The part of the target this binder covers is a mix of helix and loop, with prolines, a leucine, methionines and aromatic rings lying close to positively charged side chains. It is a surface that offers both greasy contact and charge. The target is the PTS sugar transporter subunit IIB from Gammaproteobacteria, part of a family that relays phosphate during bacterial sugar uptake. The binder is a nanobody, a single antibody domain that reaches its target mainly through three loops, CDR1, CDR2 and CDR3. All structures and all verdicts here are computed, not measured in a laboratory.

Target sequence: MNKILLVCAAGMSTSMLMKRMKDYACSIGHESVIEAHGVDVLKDVIAKYDVVLVAPQIRFKLAEIQKLAEMHGKKSDAINPLQYGAMNGEKVYQQAIDLISSK

Starting nanobody: QVQLQESGGGLVQAGGSLRLSCAASGNIYRIIYSGWYRQAPGKEREFVAGIFDNGRTFYADSVKGRFTISRDNAKNTVYLQMNSLKPEDTAVYYCAVDVADEDDPEEPYEYWGQGTQVTVSS

Backbone model:
């Protein structure tokens, strides 16, 4: 089971992207948990997840988020803004899986 | 190789309106995402509004219904129409864009503007 955290700005809806990521995971036989949280609670929840993806709208916090993730032994990166804007659940899901599998 | 120029800031009374512009120039193949951000003194920078190249828009809850993001692709310019301004909207406003390179179109690069001051008096 892959546990994927999306970090987004407060008040941002990511439900359509998450739905498309979940649909893709199901289509390839993966059991995955995909959840979204704001930056302000990240420290409290990050341990529950295998990988952290940062929405483009808050990419200015990426270095801060990556430092926290590294402290917990978690991989993280900003979501590719091309794929985020297109709501490309497959490509965003694959970005998360590639990060989990990296070194 | 890409420069951003914000304009349109200034002093306005509460309830008033301003329109911010962010013009991108330089070697521009394709703008994927444009966003407006703001930072008040002593506070962290925050997201205000964003627009993707397919026209999808996003707004912070604090500005929904009052601010409108739009763009003019021919001019490589993004706008923020700010209506019903409140003193708490006072901040330096920054634009940021993701620009795709023709040689690597799936890996856009982020550029930031220098910021423009918006001051809303009560």
């Amino acid at each position: 089971m892959n546990k994927i955290l999306l970090v987004c700005a407060a008040g941002m809806s990511t439900s359509m992207l998450m739905k498309r990521m979940k649909d893709y995971a199901c289509s390839i036989g993966h059991e995955s948990v995909i959840e979204a949280h704001g930056v302000d609670v990240l420290k409290d929840v990050i341990a529950k997840y295998d990988v952290v993806l940062v929405a483009p709208q808050i990419r200015f916090k990426l270095a801060e988020i990556q430092k926290l993730a590294e402290m917990h032994g978690k991989k993280s990166d900003a979501i590719n803004p091309l794929q985020y804007g297109a709501m490309n659940g497959e490509k965003v899901y694959q970005q998360a899986i590639d990060l989990i599998s990296s070194k | 190789q890409v420069q951003l120029q914000e304009s349109g800031g200034g002093l306005v009374q509460a309830g008033g309106s301003l329109r911010l512009s962010c013009a991108a120039s330089g070697n521009i193949y394709r703008i994927i995402y444009s966003g407006w951000y703001r930072q008040a003194p002593g506070k962290e920078r925050e997201f205000v509004a964003g627009i993707f190249d397919n026209g999808r828009t996003f707004y912070a809850d604090s500005v929904k219904g009052r601010f409108t993001i739009s763009r003019d692709n021919a001019k490589n310019t993004v706008y923020l129409q700010m209506n019903s301004l409140k003193p708490e909207d006072t901040a330096v406003y920054y634009c940021a864009v993701d620009v795709a390179d023709e040689d690597d179109p799936e890996e856009p690069y982020e550029y930031w503007g220098q910021g423009t001051q918006v001051t809303v008096s009560s």

Residues are numbered sequentially along each chain. In the starting model, the binder's CDR2 residue Phe52 sits against the target's Pro81, Tyr84 and Gly85, while Asn54 and Arg56 hydrogen-bond to the backbone of Gly85. From CDR1, Ile32 covers Pro81 and Leu82, and Tyr33 rests on Gln57. In CDR3, Asp98 and Glu110 form salt bridges with the target's Arg59. The framework adds Tyr37, Arg45 and Trp112 against Phe60, and a salt bridge from Glu44 to Lys61. This design is the first incumbent, and each variant below is compared with the incumbent of its moment.

The first variant carried D53I, in CDR2. Asp53 lay at the edge of the interface, making only light contact with the target's Leu82. The mutation was predicted to boost binding, and the variant became the incumbent. Ile53 still met Leu82 only lightly, while neighboring Phe52 gained contact with Gln57 and Glu110 lost some of its contact with Arg59. A likely reason is that a greasy side chain suits the neighborhood of a leucine better than a charged one.

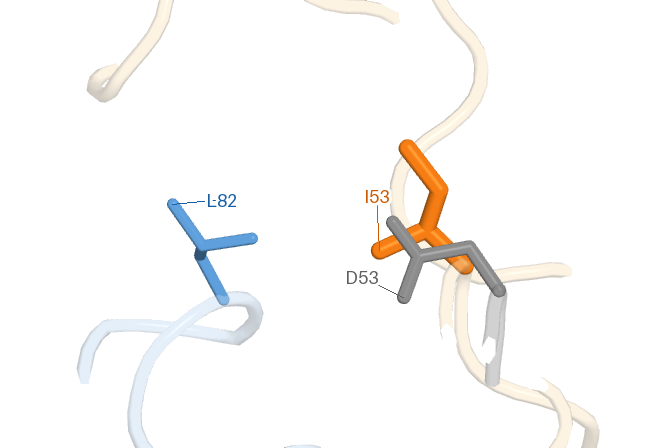
D53I, with the old side chain in gray, the new one in orange and the target's Leu82 in blue. These views use one predicted model apiece and draw its polar contacts as dashes; some don't hold up in repeat predictions, and the text doesn't count them.

Next came R56E, also in CDR2. Arg56 hydrogen-bonded to the backbone of Gly85 and lay against Met87, though it also sat near the target's Arg20, which has the same charge. The variant came out behind in the prediction, so Arg56 stayed. Glu56 had only slight contact with Gly85 and Met87. The loss of both the hydrogen bond and the fuller contact with Met87 probably outweighed any relief from the nearby like charge.

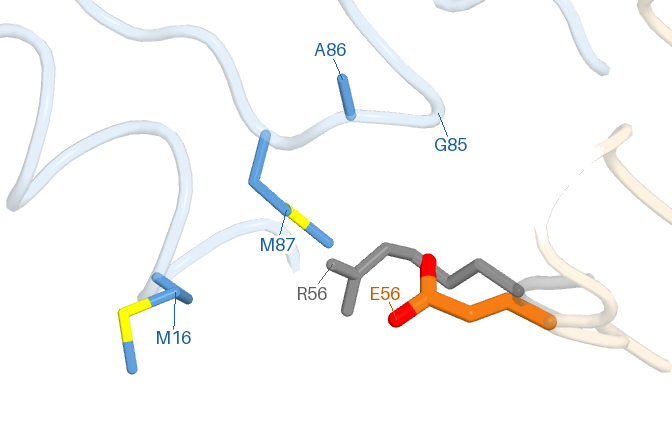
R56E, shown with the target's Met16, Gly85, Ala86 and Met87.

The same position was then changed by R56N, starting again from Arg56 with its Gly85 hydrogen bond and its cover over Met87. This mutation was expected to reduce affinity, and the incumbent was kept. Asn56 preserved a hydrogen bond to the backbone of Gly85 but no longer reached Met87. That suggests the hydrogen bond alone is not enough, and that the longer arginine side chain earns part of its place by covering the methionine.

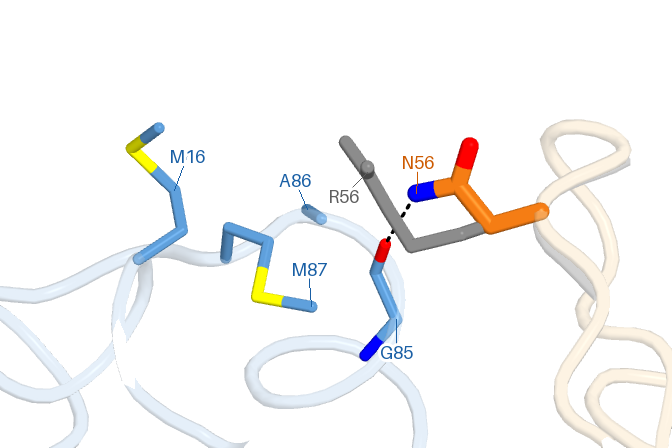
R56N, shown with the target's Met16, Gly85, Ala86 and Met87.

I53A returned to CDR2 position 53, where the incumbent's Ile53 touched Leu82 lightly. Predicted binding was reduced, and Ile53 remained. Ala53 had no lasting contact with the target, and Phe52 lost its contact with Gln57. Alanine is uncharged, like isoleucine, but much smaller, so the bulk of the greasy side chain seems to matter here as well as the absence of charge.

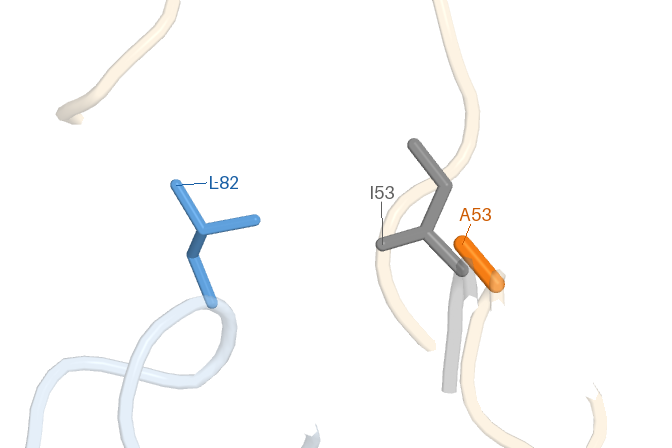
I53A, shown with the target's Leu82.

P108S moved to CDR3, where Pro108 rested against the target's Pro81. The variant came out ahead in the prediction and became the new incumbent, now carrying D53I+P108S. Ser108 hydrogen-bonded to Arg59 through both its backbone and its side chain, and Glu110 regained contact with Arg59. There were losses too: Ile32 let go of Leu82, and Glu106 gave up a backbone hydrogen bond to Asn80. The new polar contacts with Arg59 may explain the gain, since serine can offer hydrogen bonds that proline cannot.

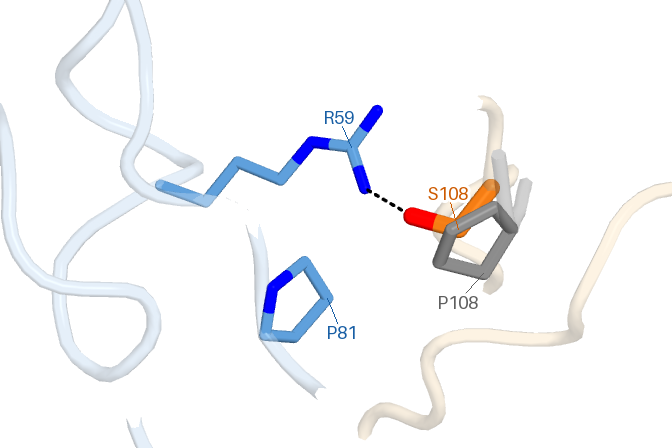
P108S, shown with the target's Arg59 and Pro81.

N54A altered the CDR2 residue whose side chain hydrogen-bonded to the backbone of Gly85. Predicted binding was essentially unchanged, and the incumbent kept Asn54. Ala54 made no steady contact with the target. The hydrogen bond therefore appears to contribute little in this model, perhaps because its gain is offset by the cost of stripping water from the polar groups.

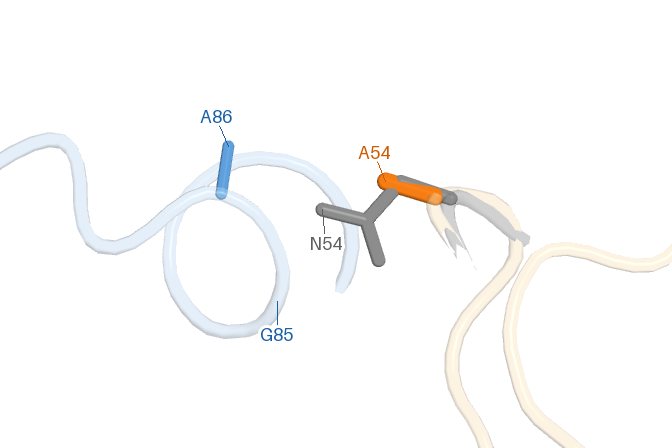
N54A, shown with the target's Gly85 and Ala86.

F52R changed a central CDR2 residue. By this point Phe52 was in contact with Pro56, Gln57, Pro81, Tyr84 and Gly85 of the target. The mutation was predicted to destabilize the complex severely, and Phe52 was retained. The model could not settle on a trustworthy placement for this variant, so no new contacts can be read from it. A plausible cause is that a charged, flexible side chain is a poor substitute for an aromatic ring on a largely greasy surface.

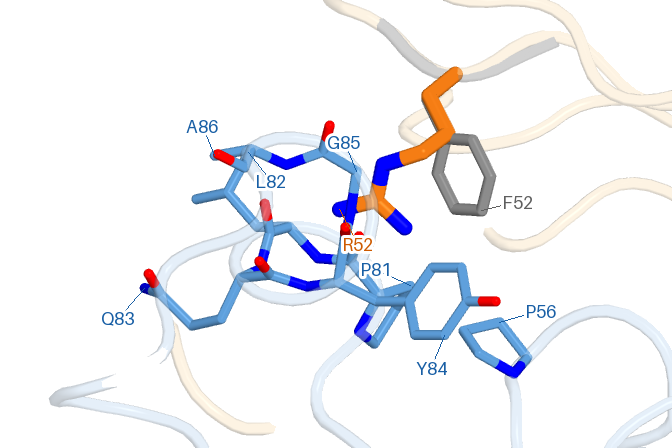
F52R, laid onto the earlier design's pose, with the target's Pro56, Pro81, Leu82, Gln83, Tyr84, Gly85 and Ala86.

D98H, in CDR3, replaced an aspartate that formed a salt bridge with the target's Arg59. The variant was predicted to stabilize the complex, and it took over as the incumbent, now D53I+P108S+D98H. His98 lay against both Pro56 and Arg59, and Ile32 recovered its contact with Leu82. The ring's wider contact surface may have more than repaid the lost salt bridge, especially as Glu110 still lay against Arg59.

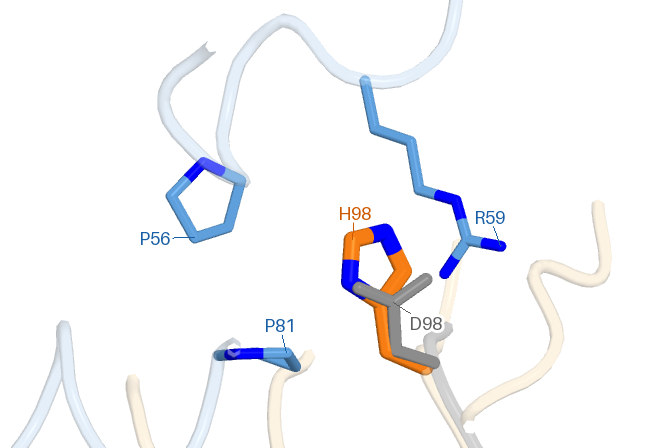
D98H, shown with the target's Pro56, Arg59 and Pro81.

P105I affected another CDR3 residue, Pro105, which made only marginal contact with Asn80 of the target. The prediction put the variant level with the incumbent, which was left as it was. Ile105 touched Asn80 just as lightly. With so little contact before or after, a neutral result is unsurprising.

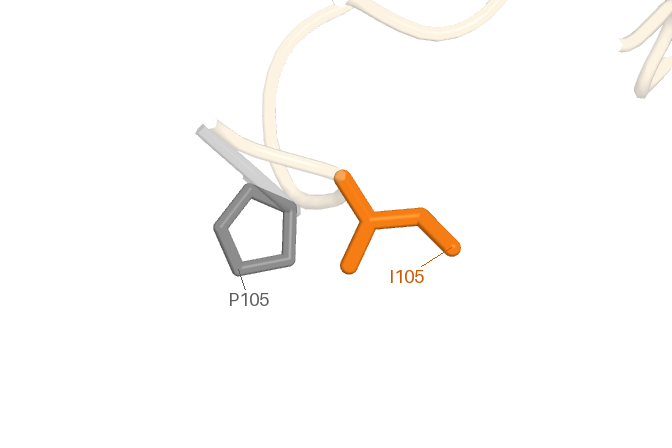
P105I, at a position with no target residue close enough to be drawn.

N54H revisited the CDR2 asparagine that hydrogen-bonded to the backbone of Gly85. Predicted affinity was about the same, and Asn54 stayed in place. His54 lost that hydrogen bond and gained only a light touch on Leu82. Together with N54A, this suggests that the position is tolerant of change and that its hydrogen bond is not a major source of predicted binding.

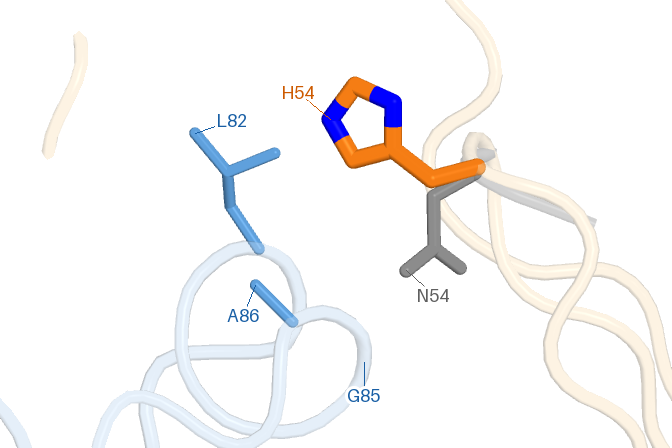
N54H, shown with the target's Leu82, Gly85 and Ala86.

S108E changed the serine introduced earlier in CDR3. In the current incumbent, Ser108 no longer showed its hydrogen bonds to Arg59 and only skimmed Arg59 and Pro81. The mutation was predicted to make no real difference, so Ser108 remained. Glu108 nevertheless lay against both residues and formed a salt bridge with Arg59. The contacts alone do not explain why this brought no gain; one possibility is that the cost of removing water from two charged groups cancelled the benefit.

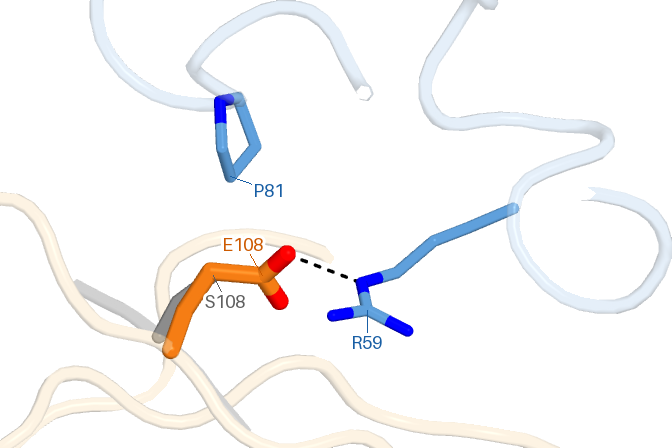
S108E, shown with the target's Arg59 and Pro81.

F58N concerned the far end of CDR2, where Phe58 lay against Tyr84 and Met87 of the target. The variant matched the incumbent in predicted binding, and Phe58 was kept. Asn58 instead contacted Met12 and hydrogen-bonded to Gln57. His98 gained contact with Pro81, while Phe52 lost Gln57 and Arg56 was no longer close to Arg20. The new polar contact and the rearrangement around it may have balanced the loss of the aromatic ring.

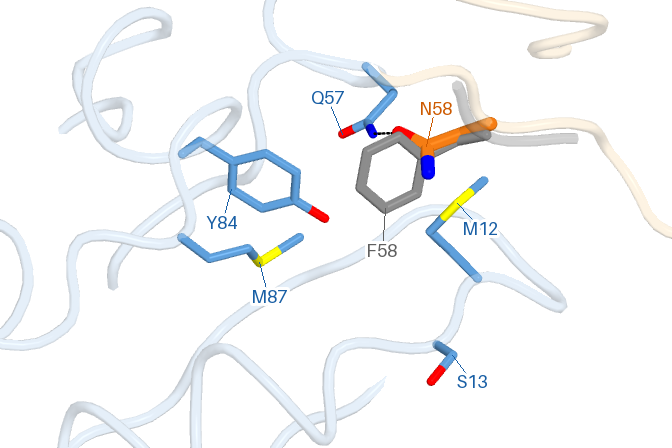
F58N, shown with the target's Met12, Ser13, Gln57, Tyr84 and Met87.

Y109D took the series to a CDR3 residue, Tyr109, that had no steady contact with the target. Predicted binding was unchanged, and the incumbent stood. Asp109 came only marginally into contact with Arg59. Opposite charges might be expected to help, but so slight a contact probably counts for little.

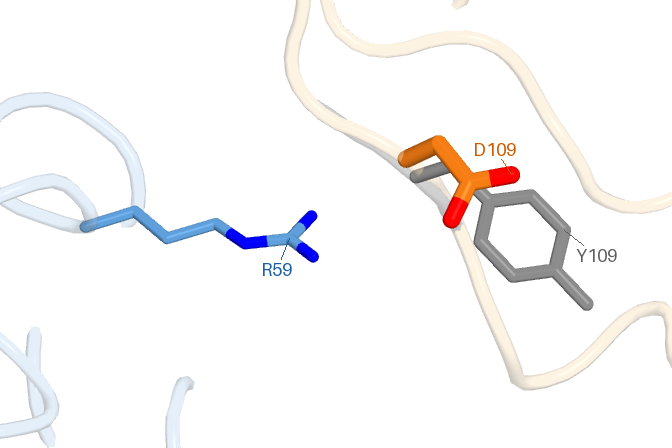
Y109D, shown with the target's Arg59.

F52W exchanged one aromatic side chain for a larger one at the CDR2 position touching Pro56, Gln57, Pro81, Tyr84 and Gly85. It was predicted to diminish binding, and Phe52 held its place. Trp52 kept contact with Pro56, Gln57, Tyr84 and Gly85, and its side chain hydrogen-bonded to the backbone of Pro81. Since most contacts survived, the likeliest explanation is size: the bulkier ring may fit less comfortably in a space that suits phenylalanine.

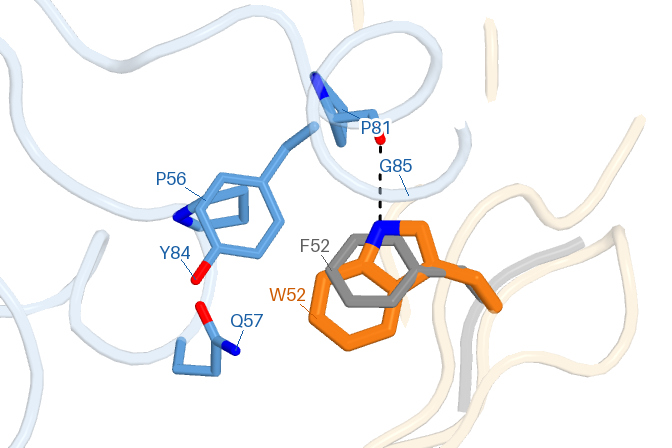
F52W, shown with the target's Pro56, Gln57, Pro81, Tyr84 and Gly85.

Y109S tried a small polar residue where Tyr109 had no steady target contact. The prediction showed no meaningful change, and Tyr109 was kept. Ser109 only brushed Arg59. As with Y109D, the side chain seems too far from the main contacts to have much influence.

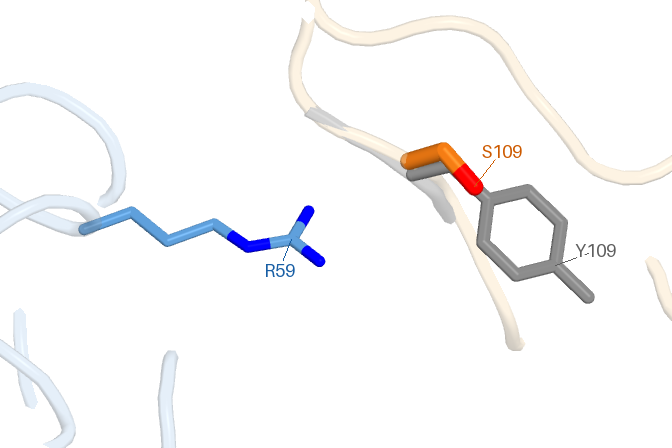
Y109S, shown with the target's Arg59.

Y33R altered CDR1, where Tyr33 lay against Gln57 of the target. The variant fell far behind in the prediction, and the incumbent was retained. The whole binder shifted its pose: Arg33 hydrogen-bonded to the backbone of Gly85 and touched Met87, but Ile32 lost Leu82, Phe47 lost Ala9 and Phe52 lost Gln57. The new contacts evidently did not make up for the old arrangement, perhaps because a long charged side chain cannot take the place of tyrosine's ring beside Gln57.

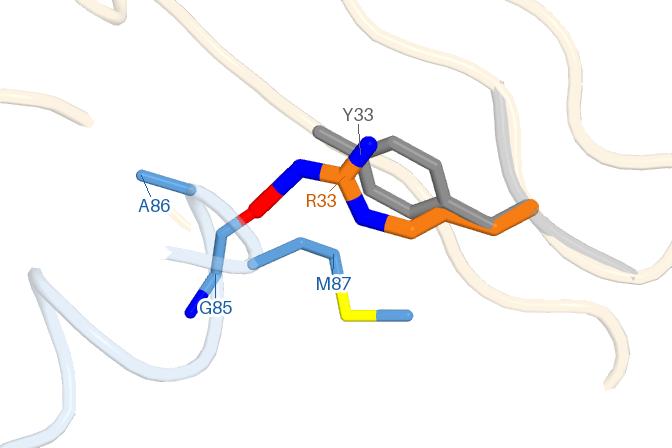
Y33R, with the old binder laid onto the new pose and the target's Gly85, Ala86 and Met87 drawn.

Y109H placed a histidine at the same CDR3 position where tyrosine made no steady contact. The variant was predicted to bind about as well as the incumbent, which did not change. His109 made no steady contact either, which fits the neutral outcome.

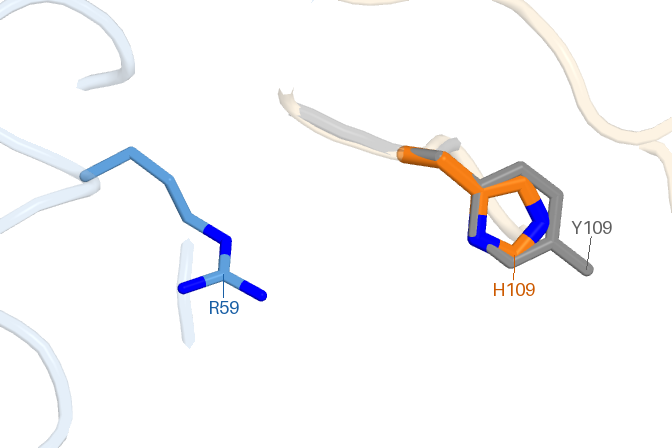
Y109H, shown with the target's Arg59.

F52L substituted a greasy but non-aromatic side chain for Phe52, which spanned Pro56, Gln57, Pro81, Tyr84 and Gly85. It was expected to reduce affinity by a large margin, and Phe52 stayed. Leu52 held on to Tyr84 and Gly85 only. Pro105 gained a backbone hydrogen bond to Asn80, but Phe58 lost Met87 and Arg56 moved out of the neighborhood of Arg20. The smaller side chain probably leaves too much of the surface uncovered.

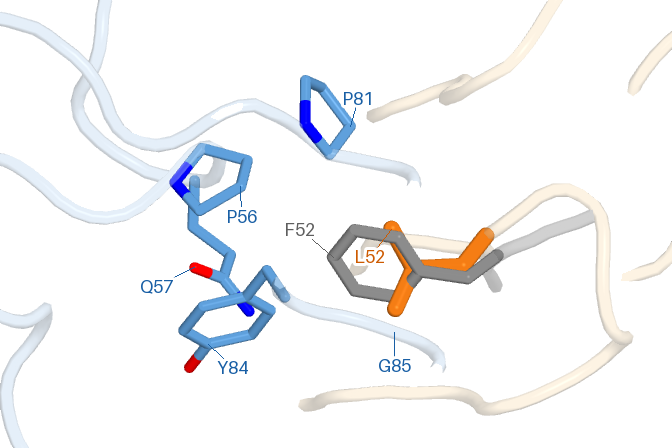
F52L, shown with the target's Pro56, Gln57, Pro81, Tyr84 and Gly85.

Y33I put a branched, greasy side chain in place of the CDR1 tyrosine that rested on Gln57. Predicted binding was reduced sharply, and the incumbent kept Tyr33. Ile33 turned to Pro56 and Pro81 and gave up Gln57, while Arg56 was no longer close to Arg20. Y33R also lost the contact with Gln57, so tyrosine's mix of ring and polar group may be what this spot needs.

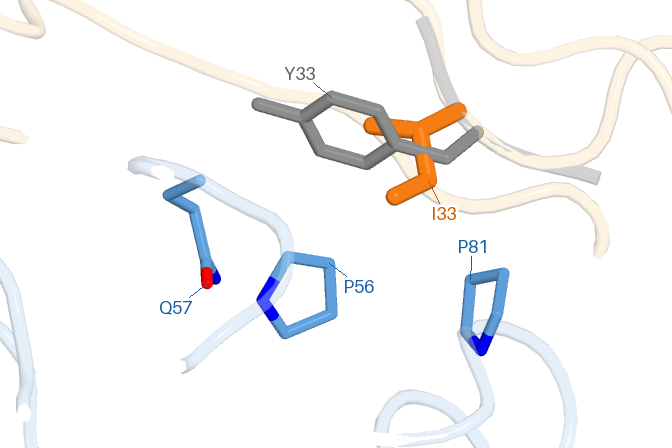
Y33I, shown with the target's Pro56, Gln57 and Pro81.

The best design overall is the incumbent that carries D53I+P108S+D98H, and its predicted binding is far better than that of the starting nanobody. Its interface is modelled with confidence.

Best design: QVQLQESGGGLVQAGGSLRLSCAASGNIYRIIYSGWYRQAPGKEREFVAGIFINGRTFYADSVKGRFTISRDNAKNTVYLQMNSLKPEDTAVYYCAVHVADEDDPEESYEYWGQGTQVTVSS

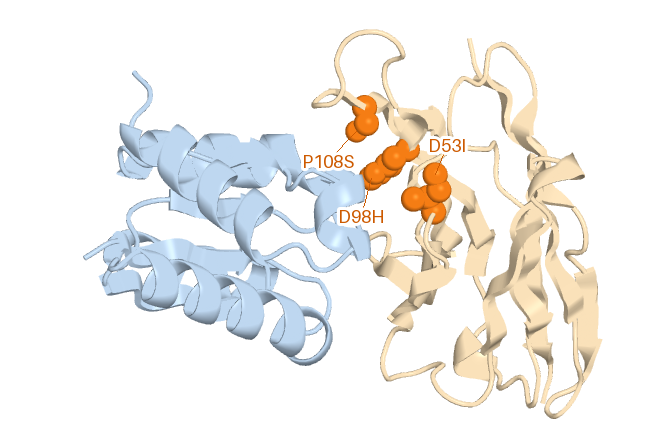
The whole complex, with the target in pale blue, the binder in pale orange and the side chains that differ from the start as orange spheres.

What this target wants, as far as the predictions go, is a well-fitted aromatic center. They favor phenylalanine at position 52, over the groove formed by Pro56, Gln57, Pro81, Tyr84 and Gly85: tryptophan was worse, and leucine and arginine were far worse. They favor tyrosine at 33, against Gln57, where neither a charged nor a purely greasy replacement held up. At 56 they favor arginine, long enough to cover Met87 while hydrogen-bonding to the backbone of Gly85.

Around that center, the predictions favor a bulky greasy residue at 53, near Leu82, rather than aspartate or alanine. Near Arg59, histidine at 98 did better than aspartate, so a salt bridge is not automatically the best answer to a positive charge. Serine at 108 did better than proline, but the reason is less certain, because its hydrogen bonds to Arg59 did not persist and glutamate did equally well there. Positions 54, 58, 105 and 109 tolerated the changes tried and offer room for other needs. The framework contacts with Phe60 and Lys61 were never varied, so their importance remains open.

The main things to avoid are charge or lost bulk at 52, loss of the tyrosine at 33, and shortening the side chain at 56. An added hydrogen bond or salt bridge is also no guarantee of a gain: several variants made one and were predicted to bind no better, or worse.